The target is an OmpA-like domain-containing protein from Alteromonas mediterranea.

Target sequence: MREQFLLDVKFAHDKATITSEYLPQAKQLTDILRQDEELSITIEGHTSLIGSEAYNLDLSQRRANAVRELLITRYGINPSRITAVGYGEQQPIAHDGTPEAQKVNRRVVALIYYYPKK

Starting antibody Fv, numbered sequentially along each chain: VH: QVQLVESGGGVVKPGGSLRVSCVVSGFTFSDYTMHWVRQAPGKGLEWVSSILKSGSNTNYAESVKGRFTISRDNAKNSLYLQMNSLRAEDTAVYYCARDYYEGDEPGGFDPWGQGTLVTVSS VL: QAVVTQPPSVSGAPGQRVIISCTGSGSNIGAENDFHWYQQLPGTAPKLLIYGDDERLSGVPDRFSGSKSGTSASLAITGLQAEDEADYYCQSYDKSSGWVFGGGTKLTVL

Modelled complex:
């Protein structure tokens, strides 16, 4: 069982540096982690279908890393409880060739996996 | 050296069909979004169609939807535009252009080919 | 009817500054999508100058600059030179129409 959060992150012109240090979902994420010390967050980076696939894999990892660092440095989450992984363009959710569709694919998501209670 | 070379232009009657092609070299074609843009004689630029790198994701100007089909063959470094049900207002020089992407975002069209003339007349 | 509009012509003397405007709406220039400028020299294909509102393509002189505010954008050319005489097109993405170009502006160097 998992919970997924689409993060409201804005990036600079280099496509991987965060320009706003406010993350609206941060309180909810920290509250969840405080309730159960065994939970951790996976930050997934995703790109559009535009550009080089190899470059986009690296770009998505850099986006995920930037969000992980923000959560650690500005919101106090323990580094051992956050991992960051980039998927490049491998998991598109929109398939039209329009800029709007490709903007939907450019996303960073936080995932939390819950174990069943005993 | 980056090159884009259009071909297949010519004269066709209204209601006819024509296919124009663009062969590219000097870059990794399969990494790039591609575009067709046309320019009627003495007029401005009009975007026609776009295709993302895999060939599965396309977009068309409203004026050509249902009549024109963009496609690509990445193994042959080739871009195509199939034009059916041609009208007089489709008369133009047809340019292929590469999308100058930055990261995973579109970045404008660069470079362009020199174009191929399509004339639709009785 | 043009989705984005440009003045049909502008002129300036060598060394002067000229501004070419491009006016649209909230569905194109006013949206989040990037905005681009092209130069077309007589008898040639267009060439990208400015992408992403204000980023110069490598090799474009720094006397060319772009800006965008609200539903309008501008291309400024300082230190005007004879080789700048050309047609200039703005480009935006419009939610209804797709990629759109302005009607073009002929720059004459006096």
């Amino acid at each position: 069982m998992r919970e997924q959060f689409l993060l409201d992150v804005k990036f600079a012109h280099d496509k991987a540096t965060i320009t706003s240090e406010y993350l609206p979902q941060a309180k909810q994420l920290t509250d969840i982690l405080r309730q159960d010390e065994e939970l951790s967050i996976t930050i997934e980076g995703h790109t559009s279908l535009i550009g080089s696939e190899a470059y986009n894999l690296d770009l998505s990892q850099r986006r995920a890393n930037a969000v992980r660092e923000l959560l650690i440095t500005r919101y106090g989450i323990n580094p051992s409880r956050i991992t960051a992984v980039g998927y490049g363009e491998q998991q598109p959710i929109a398939h039209d060739g329009t800029p709007e569709a490709q903007k939907v694919n450019r996303r960073v998501v936080a995932l939390i996996y819950y174990y069943p209670k005993k | 050296q980056v090159q884009l070379v259009e071909s297949g232009g010519g004269v066709v009657k209204p209601g006819g069909s024509l296919r124009v092609s663009c062969v590219v070299s000097g870059f990794t074609f399969s990494d790039y979004t591609m575009h067709w843009v046309r320019q009627a004689p003495g007029k401005g630029l009009e975007w026609v169609s776009s295709i993302l790198k895999s060939g599965s994701n396309t977009n068309y100007a409203e004026s050509v939807k249902g009549r024109f089909t963009i496609s690509r063959d990445n193994a042959k470094n080739s871009l195509y535009l199939q034009m059916n049900s041609l009208r007089a207002e489709d008369t133009a020089v047809y340019y292929c252009a590469r999308d100058y992407y930055e990261g995973d975002e579109p970045g404008g069209f660069d470079p362009w080919g020199q174009g191929t003339l399509v004339t639709v007349s009785s | 009817q043009a989705v984005v509009t440009q003045p049909p012509s502008v002129s300036g003397a060598p060394g002067q500054r000229v501004i070419i405007s491009c006016t649209g709406s909230g569905s194109n220039i006013g949206a989040e999508n990037d905005f681009h400028w092209y130069q077309q020299l007589p008898g040639t294909a267009p060439k990208l100058l400015i992408y992403g509102d204000d980023e110069r393509l490598s090799g474009v002189p720094d006397r060319f600059s772009g800006s965008k505010s609200g539903t309008s954008a501008s291309l400024a050319i300082t230190g005007l030179q004879a080789e700048d005489e050309a047609d200039y097109y703005c480009q935006s993405y419009d939610k209804s129409s797709g990629w759109v170009f302005g009607g073009g502006t002929k720059l004459t160097v006096l």

All structures and binding effects here come from computation, and none has been measured.

The likely effect of heavy K53R/light N33D is that binding gets weaker than in the starting design, our template. Heavy K53, in CDR-H2, forms a salt bridge with target E89 and hydrogen bonds to the backbone of target L49 and G51. Arginine trades the L49 bond for a salt bridge with target E53, while light D33 in CDR-L1 pairs with target K103. Extra charge pairs don't pay here, perhaps because they must compete with water.

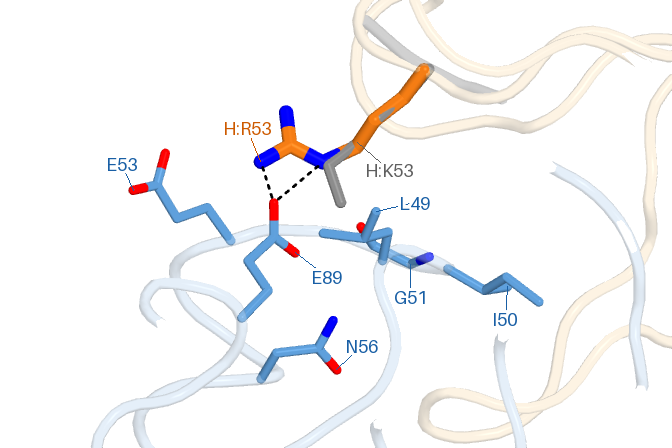
Heavy K53R near target L49, G51, E53 and E89, with the old side chain gray, the new one orange and target residues blue. Only one of the repeated predictions is pictured each time, with dashes for its possible hydrogen bonds; the text counts only contacts that most of the models share.

The heavy D104S/E105D variant is predicted to bind the target much worse. In CDR-H3, heavy D104 nestles against target T47, S48, L59 and R106, hydrogen bonds with S48 and R106, and forms a salt bridge with R63. Serine keeps only a backbone bond to S48. Next door, the shorter heavy D105 gives up a salt bridge with target K15 for one with R106. Dismantling the D104 network is the likelier cost, though the swaps come together.

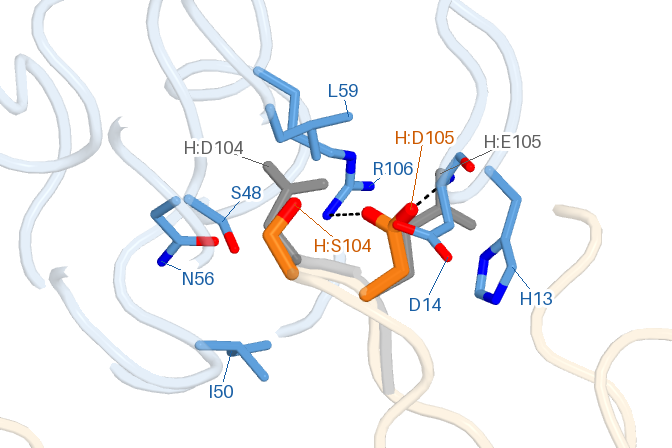
Heavy D104S/E105D with target H13, S48, L59 and R106.

The binder with heavy N57Q/P106W roughly matches the template in predicted binding. Heavy N57 in CDR-H2 hydrogen bonds to the backbone of target H95, whereas the longer glutamine only brushes that loop. Tryptophan, in CDR-H3, keeps proline's contact with target I50 and extends to T98, P99 and Q102. A loss and a gain may be cancelling, and the template stays.

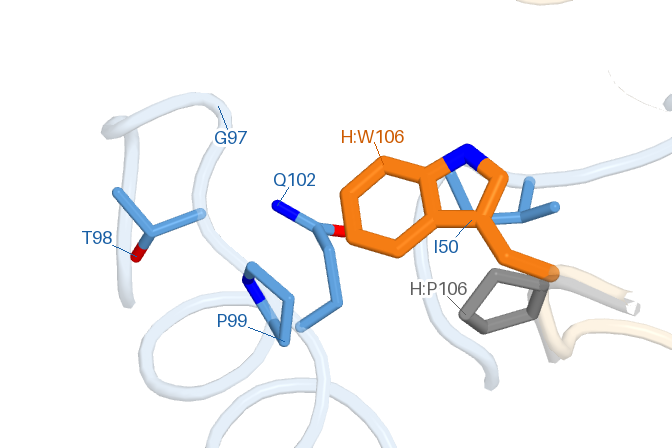
Heavy P106W with target I50, T98, P99 and Q102.

If the binder takes on heavy N57D/G103Y, its engagement with the target will likely be impaired. Heavy D57 rests against target H95 without the hydrogen bond, which fits aspartate's lack of a donor group. In CDR-H3, tyrosine adds contact with target D14, K15 and Y55 where glycine hardly touched anything. The loop may need glycine's flexibility, but either swap could be responsible.

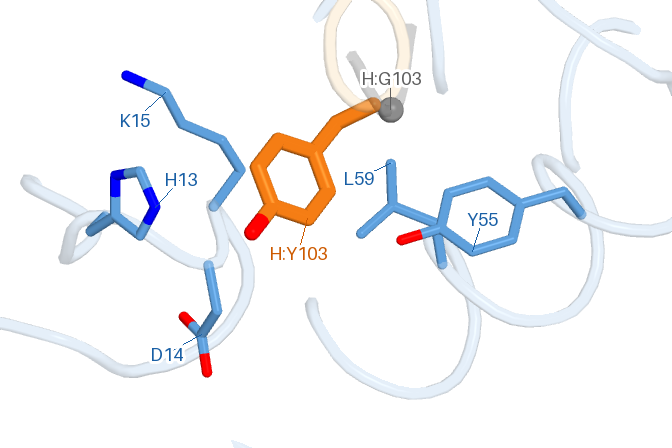
Heavy G103Y with target D14, K15 and Y55.

The likely effect of heavy D31K/light Y93G is that binding gets much weaker. Heavy position 31, in CDR-H1, touches target S52 with either charge. Light Y93, in CDR-L3, lies against target P99 and E100 in a helix, and glycine leaves no lasting contact there. Heavy Y101 also slips off target I50 and G51. Aromatic rings stack well on proline, so removing this one plausibly contributes.

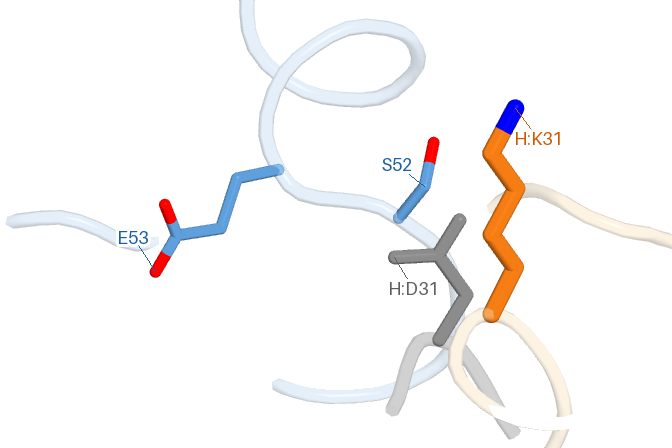
Heavy D31K beside target S52 and E53.

The heavy N57E/light Y93R variant is expected to bind the target far worse. Glutamate loses the bond to target H95 and sits against L49 and D96, bringing two acids together. Arginine still touches target P99 but loses E100, despite their opposite charges, and heavy E105 lets go of target K15. A flexible, charged side chain may be a poor substitute for the ring.

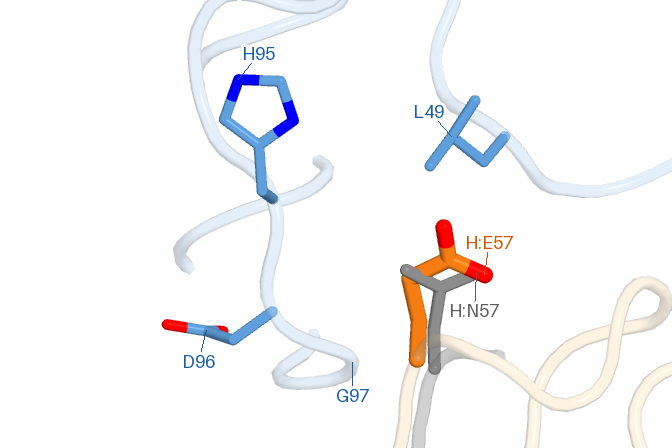
Heavy N57E with target L49, H95, D96 and G97.

The binder with heavy P106I falls far short of the template in predicted binding. Isoleucine touches target I50 just as proline does, without tryptophan's reach to P99. Around it, heavy D104 loses its backbone bond to target R106, heavy K53 its bond to L49, and heavy L52 its contact with Q102. A side chain that branches so near the backbone may distort CDR-H3 while offering no new packing in return.

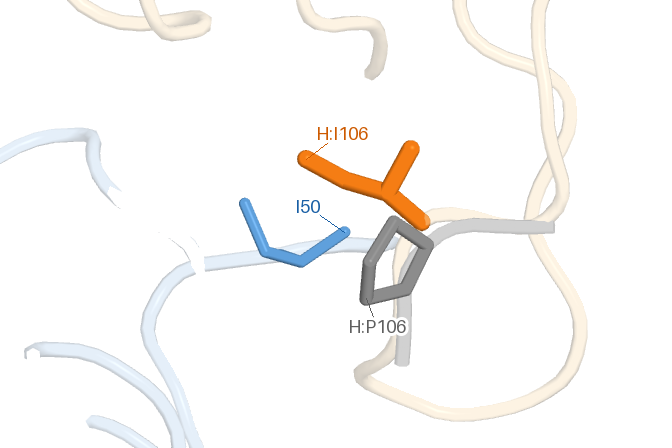
Heavy P106I beside target I50.

If the binder takes on heavy D104Y/light Y93S, its engagement will likely be severely impaired. Tyrosine abandons the whole aspartate network and lies against target H13, while serine keeps target P99 but loses E100. The binder shifts on the target, and the heavy E105 salt bridge with target K15 breaks. The site around target R63 probably suits a compact acid better than a bulky ring.

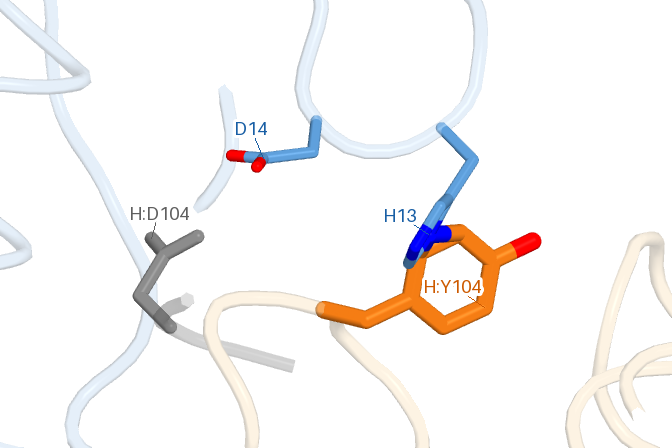
Heavy D104Y near target H13 and D14, with the old binder laid onto the new pose.

The likely effect of heavy T33Q/L52Y is that binding gets far weaker. In the template, heavy T33 in CDR-H1 grazes target I50, and heavy L52 in CDR-H2 fits against target L49, G97 and Q102. Both replacements are larger, so crowding is possible. The variant has no reliably modelled placement, however, and its contacts can't tell us.

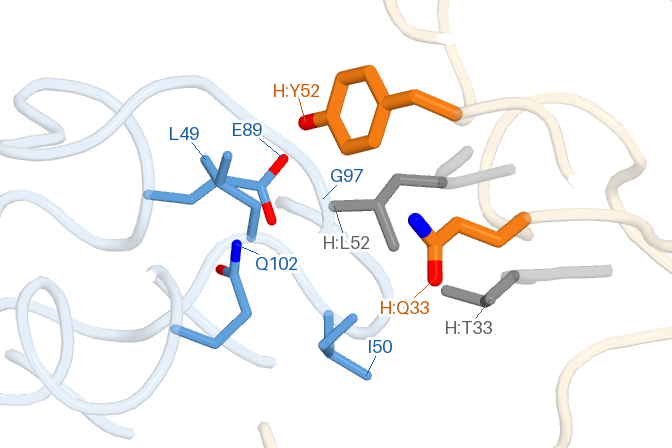
Heavy T33Q/L52Y with target L49, I50, G97 and Q102.

The heavy E102R/P106E variant is predicted to bind the target about as well as the template. In CDR-H3, heavy position 102 trades contact with target K15 for a hydrogen bond to H13, and heavy E105 also moves from K15 to H13. Glutamate at heavy 106 touches both target I50 and P99, suggesting that reach matters more there than a purely greasy side chain. Neither swap is kept.

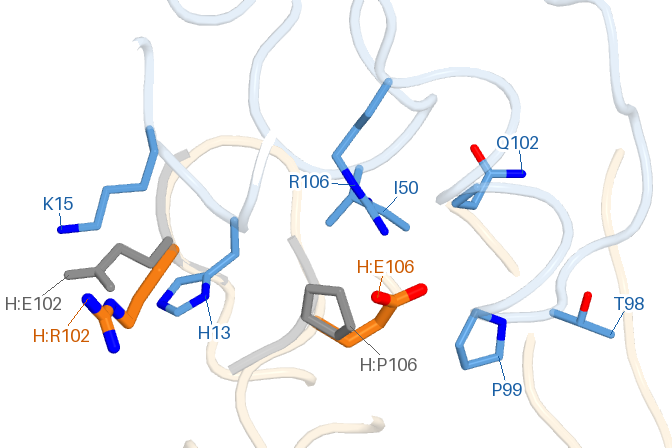
Heavy E102R/P106E with target H13, K15, I50 and P99.

The binder with heavy E102R alone also matches the template in predicted binding, and is set aside. Arginine leaves target K15 and only skims D14. Heavy E105 again loses its K15 salt bridge, but gains contact with target A12 and a hydrogen bond to the H13 backbone. This edge of the interface seems able to rearrange at little cost.

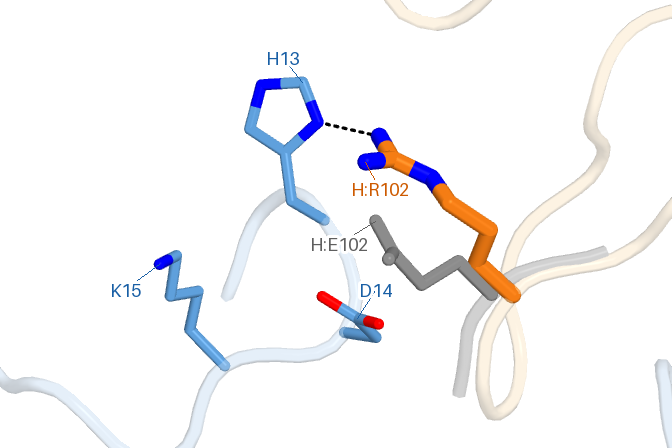
Heavy E102R near target H13, D14 and K15.

If the binder takes on heavy T33Y/N57D, its engagement will likely be badly impaired. The swaps put a large ring where threonine grazed target I50 and remove the donor that bonded to target H95. No dependable binding arrangement emerges, so the cause is uncertain. Still, both variants that enlarge heavy T33 end this way, hinting at limited room.

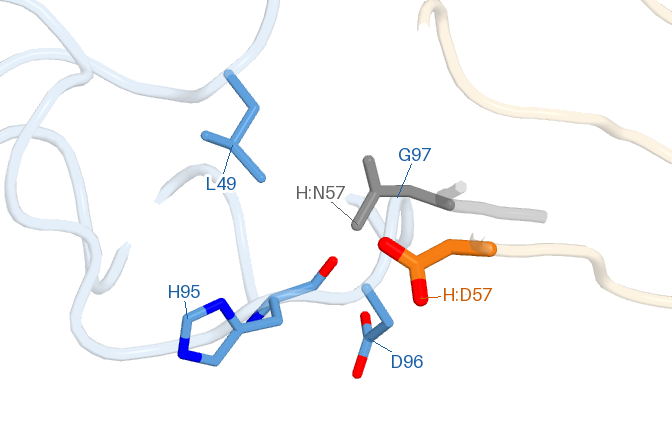
Heavy N57D with target L49, H95, D96 and G97.

The likely effect of heavy N57S is that binding gets stronger. Serine exchanges the bond to target H95 for one to the G97 backbone, and tucks against D96. The gain comes even though heavy L52 loses target Q102 and heavy K53 loses its bond to target L49. A short, neutral hydroxyl apparently fits this loop better than the amides or acids do. This variant becomes the template.

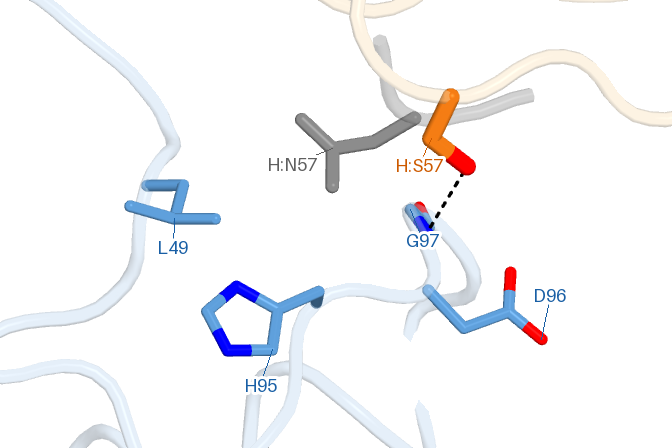
Heavy N57S with target L49, H95, D96 and G97.

The heavy P106M/light Y93F variant is predicted to bind the target better than this new template. There, heavy P106 only lightly touches target I50 and R106, whereas methionine settles against I50 and P99. Phenylalanine keeps tyrosine's contacts with target T98, P99 and E100, so the hydroxyl looks dispensable, and light N33 gains contact with E100. Better nonpolar packing around P99 may explain the gain, though neither swap is tested alone. Both join heavy N57S in the template.

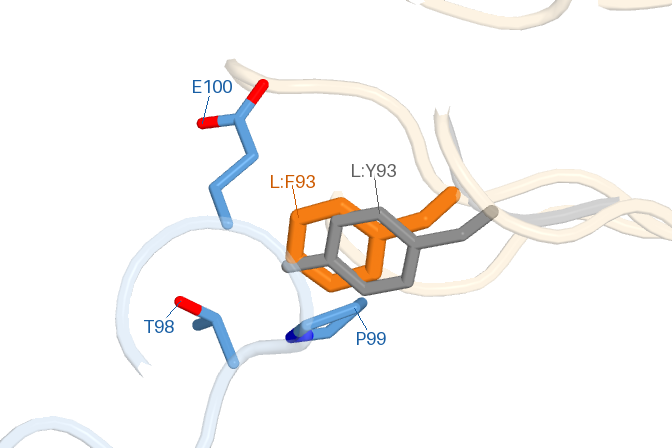
Light Y93F against target T98, P99 and E100.

The binder with heavy D31S/G103Y is expected to underperform the template by a wide margin. Heavy D31 had rested on target S52, and heavy G103 had lain close to target I50, G51, Y55 and N56. The variant can't be placed with confidence, so its new contacts are unknown. Tyrosine may again be straining the loop, but the two swaps can't be separated.

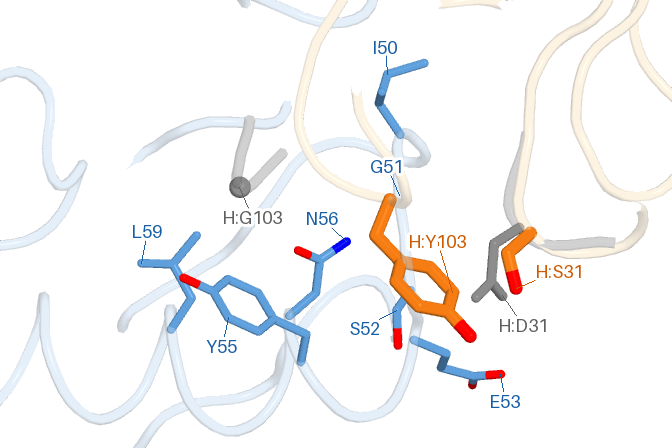
Heavy D31S/G103Y near target I50, G51, S52 and Y55, with the variant laid onto the earlier design's pose.

If the binder takes on heavy Y101D, its engagement will likely be sharply impaired. This CDR-H3 tyrosine covers target I50 and G51. Aspartate instead hydrogen bonds to target H13, close to the like charge of D14, and the bonds from heavy S57 to target G97 and heavy N59 to target D96 disappear. Lost packing and charge repulsion probably outweigh the new polar contacts.

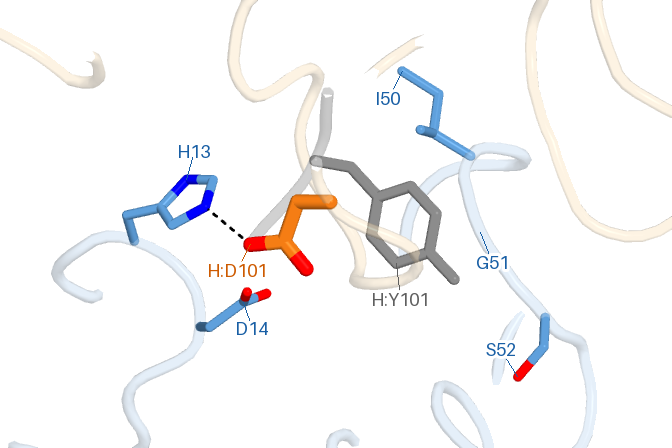
Heavy Y101D with target H13, D14, I50 and G51.

The likely effect of heavy D31N is that binding gets weaker. Asparagine touches target S52 just as aspartate does, so the local contacts don't explain the drop. Elsewhere, heavy E105 loses its salt bridge with target K15, although that loss was tolerated with heavy E102R. The template keeps its aspartate.

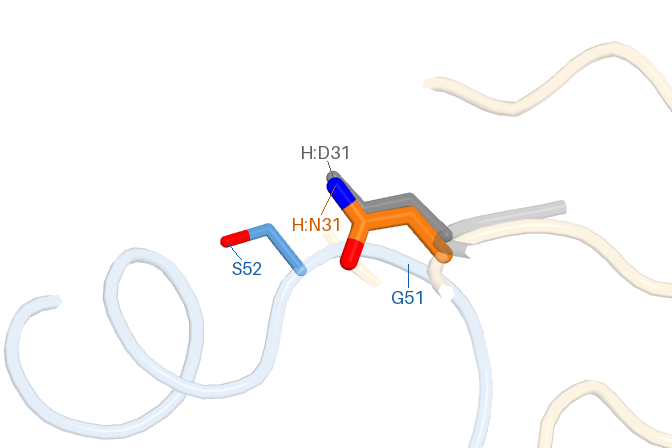
Heavy D31N beside target G51 and S52.

The best design overall carries heavy N57S/P106M and light Y93F. It has a confidently modelled interface and is predicted to bind far better than the starting antibody.

Final sequence: VH: QVQLVESGGGVVKPGGSLRVSCVVSGFTFSDYTMHWVRQAPGKGLEWVSSILKSGSSTNYAESVKGRFTISRDNAKNSLYLQMNSLRAEDTAVYYCARDYYEGDEMGGFDPWGQGTLVTVSS VL: QAVVTQPPSVSGAPGQRVIISCTGSGSNIGAENDFHWYQQLPGTAPKLLIYGDDERLSGVPDRFSGSKSGTSASLAITGLQAEDEADYYCQSFDKSSGWVFGGGTKLTVL

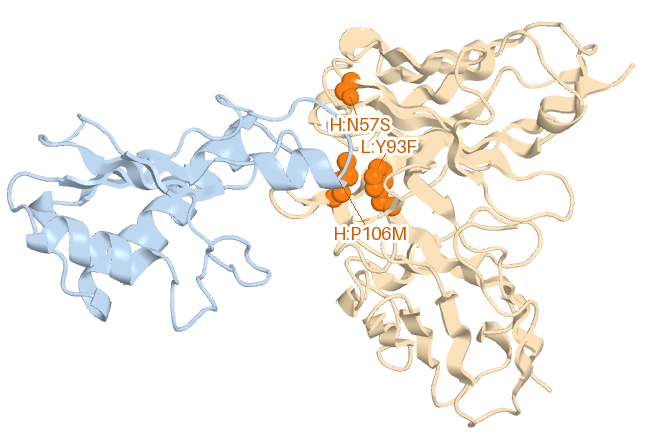
The final complex, with the target pale blue, the binder pale orange and side chains that differ from the start as orange spheres.

For this target, the predictions favor a binder anchored by CDR-H3. Heavy 104 should stay a compact acid, pairing with target R63 and bonding to S48 and R106, and heavy 101 should keep its ring over target I50 and G51. At heavy 106, side chains long enough to touch both target I50 and P99 appear acceptable, with methionine in the best design. Light 93 seems to want an aromatic ring against target T98, P99 and E100, although the evidence at that position comes from paired swaps.

Along the target's H95 to G97 loop, the predictions favor a small, neutral hydrogen bonder, serine, at heavy 57, beside heavy N59 bonding to target D96. The best design also retains heavy K53 opposite target E89, heavy E105 opposite target K15, and aspartate at heavy 31. Heavy 102 tolerates a reversed charge.

The clearest things to avoid are isoleucine at heavy 106, aspartate at heavy 101 and asparagine at heavy 31, each predicted to weaken binding on its own. Paired swaps also argue against acids at heavy 57 and added bulk at heavy 33, 52, 103 or 104. Overall, the predictions favor a closer fit around target G97 and P99 over extra salt bridges.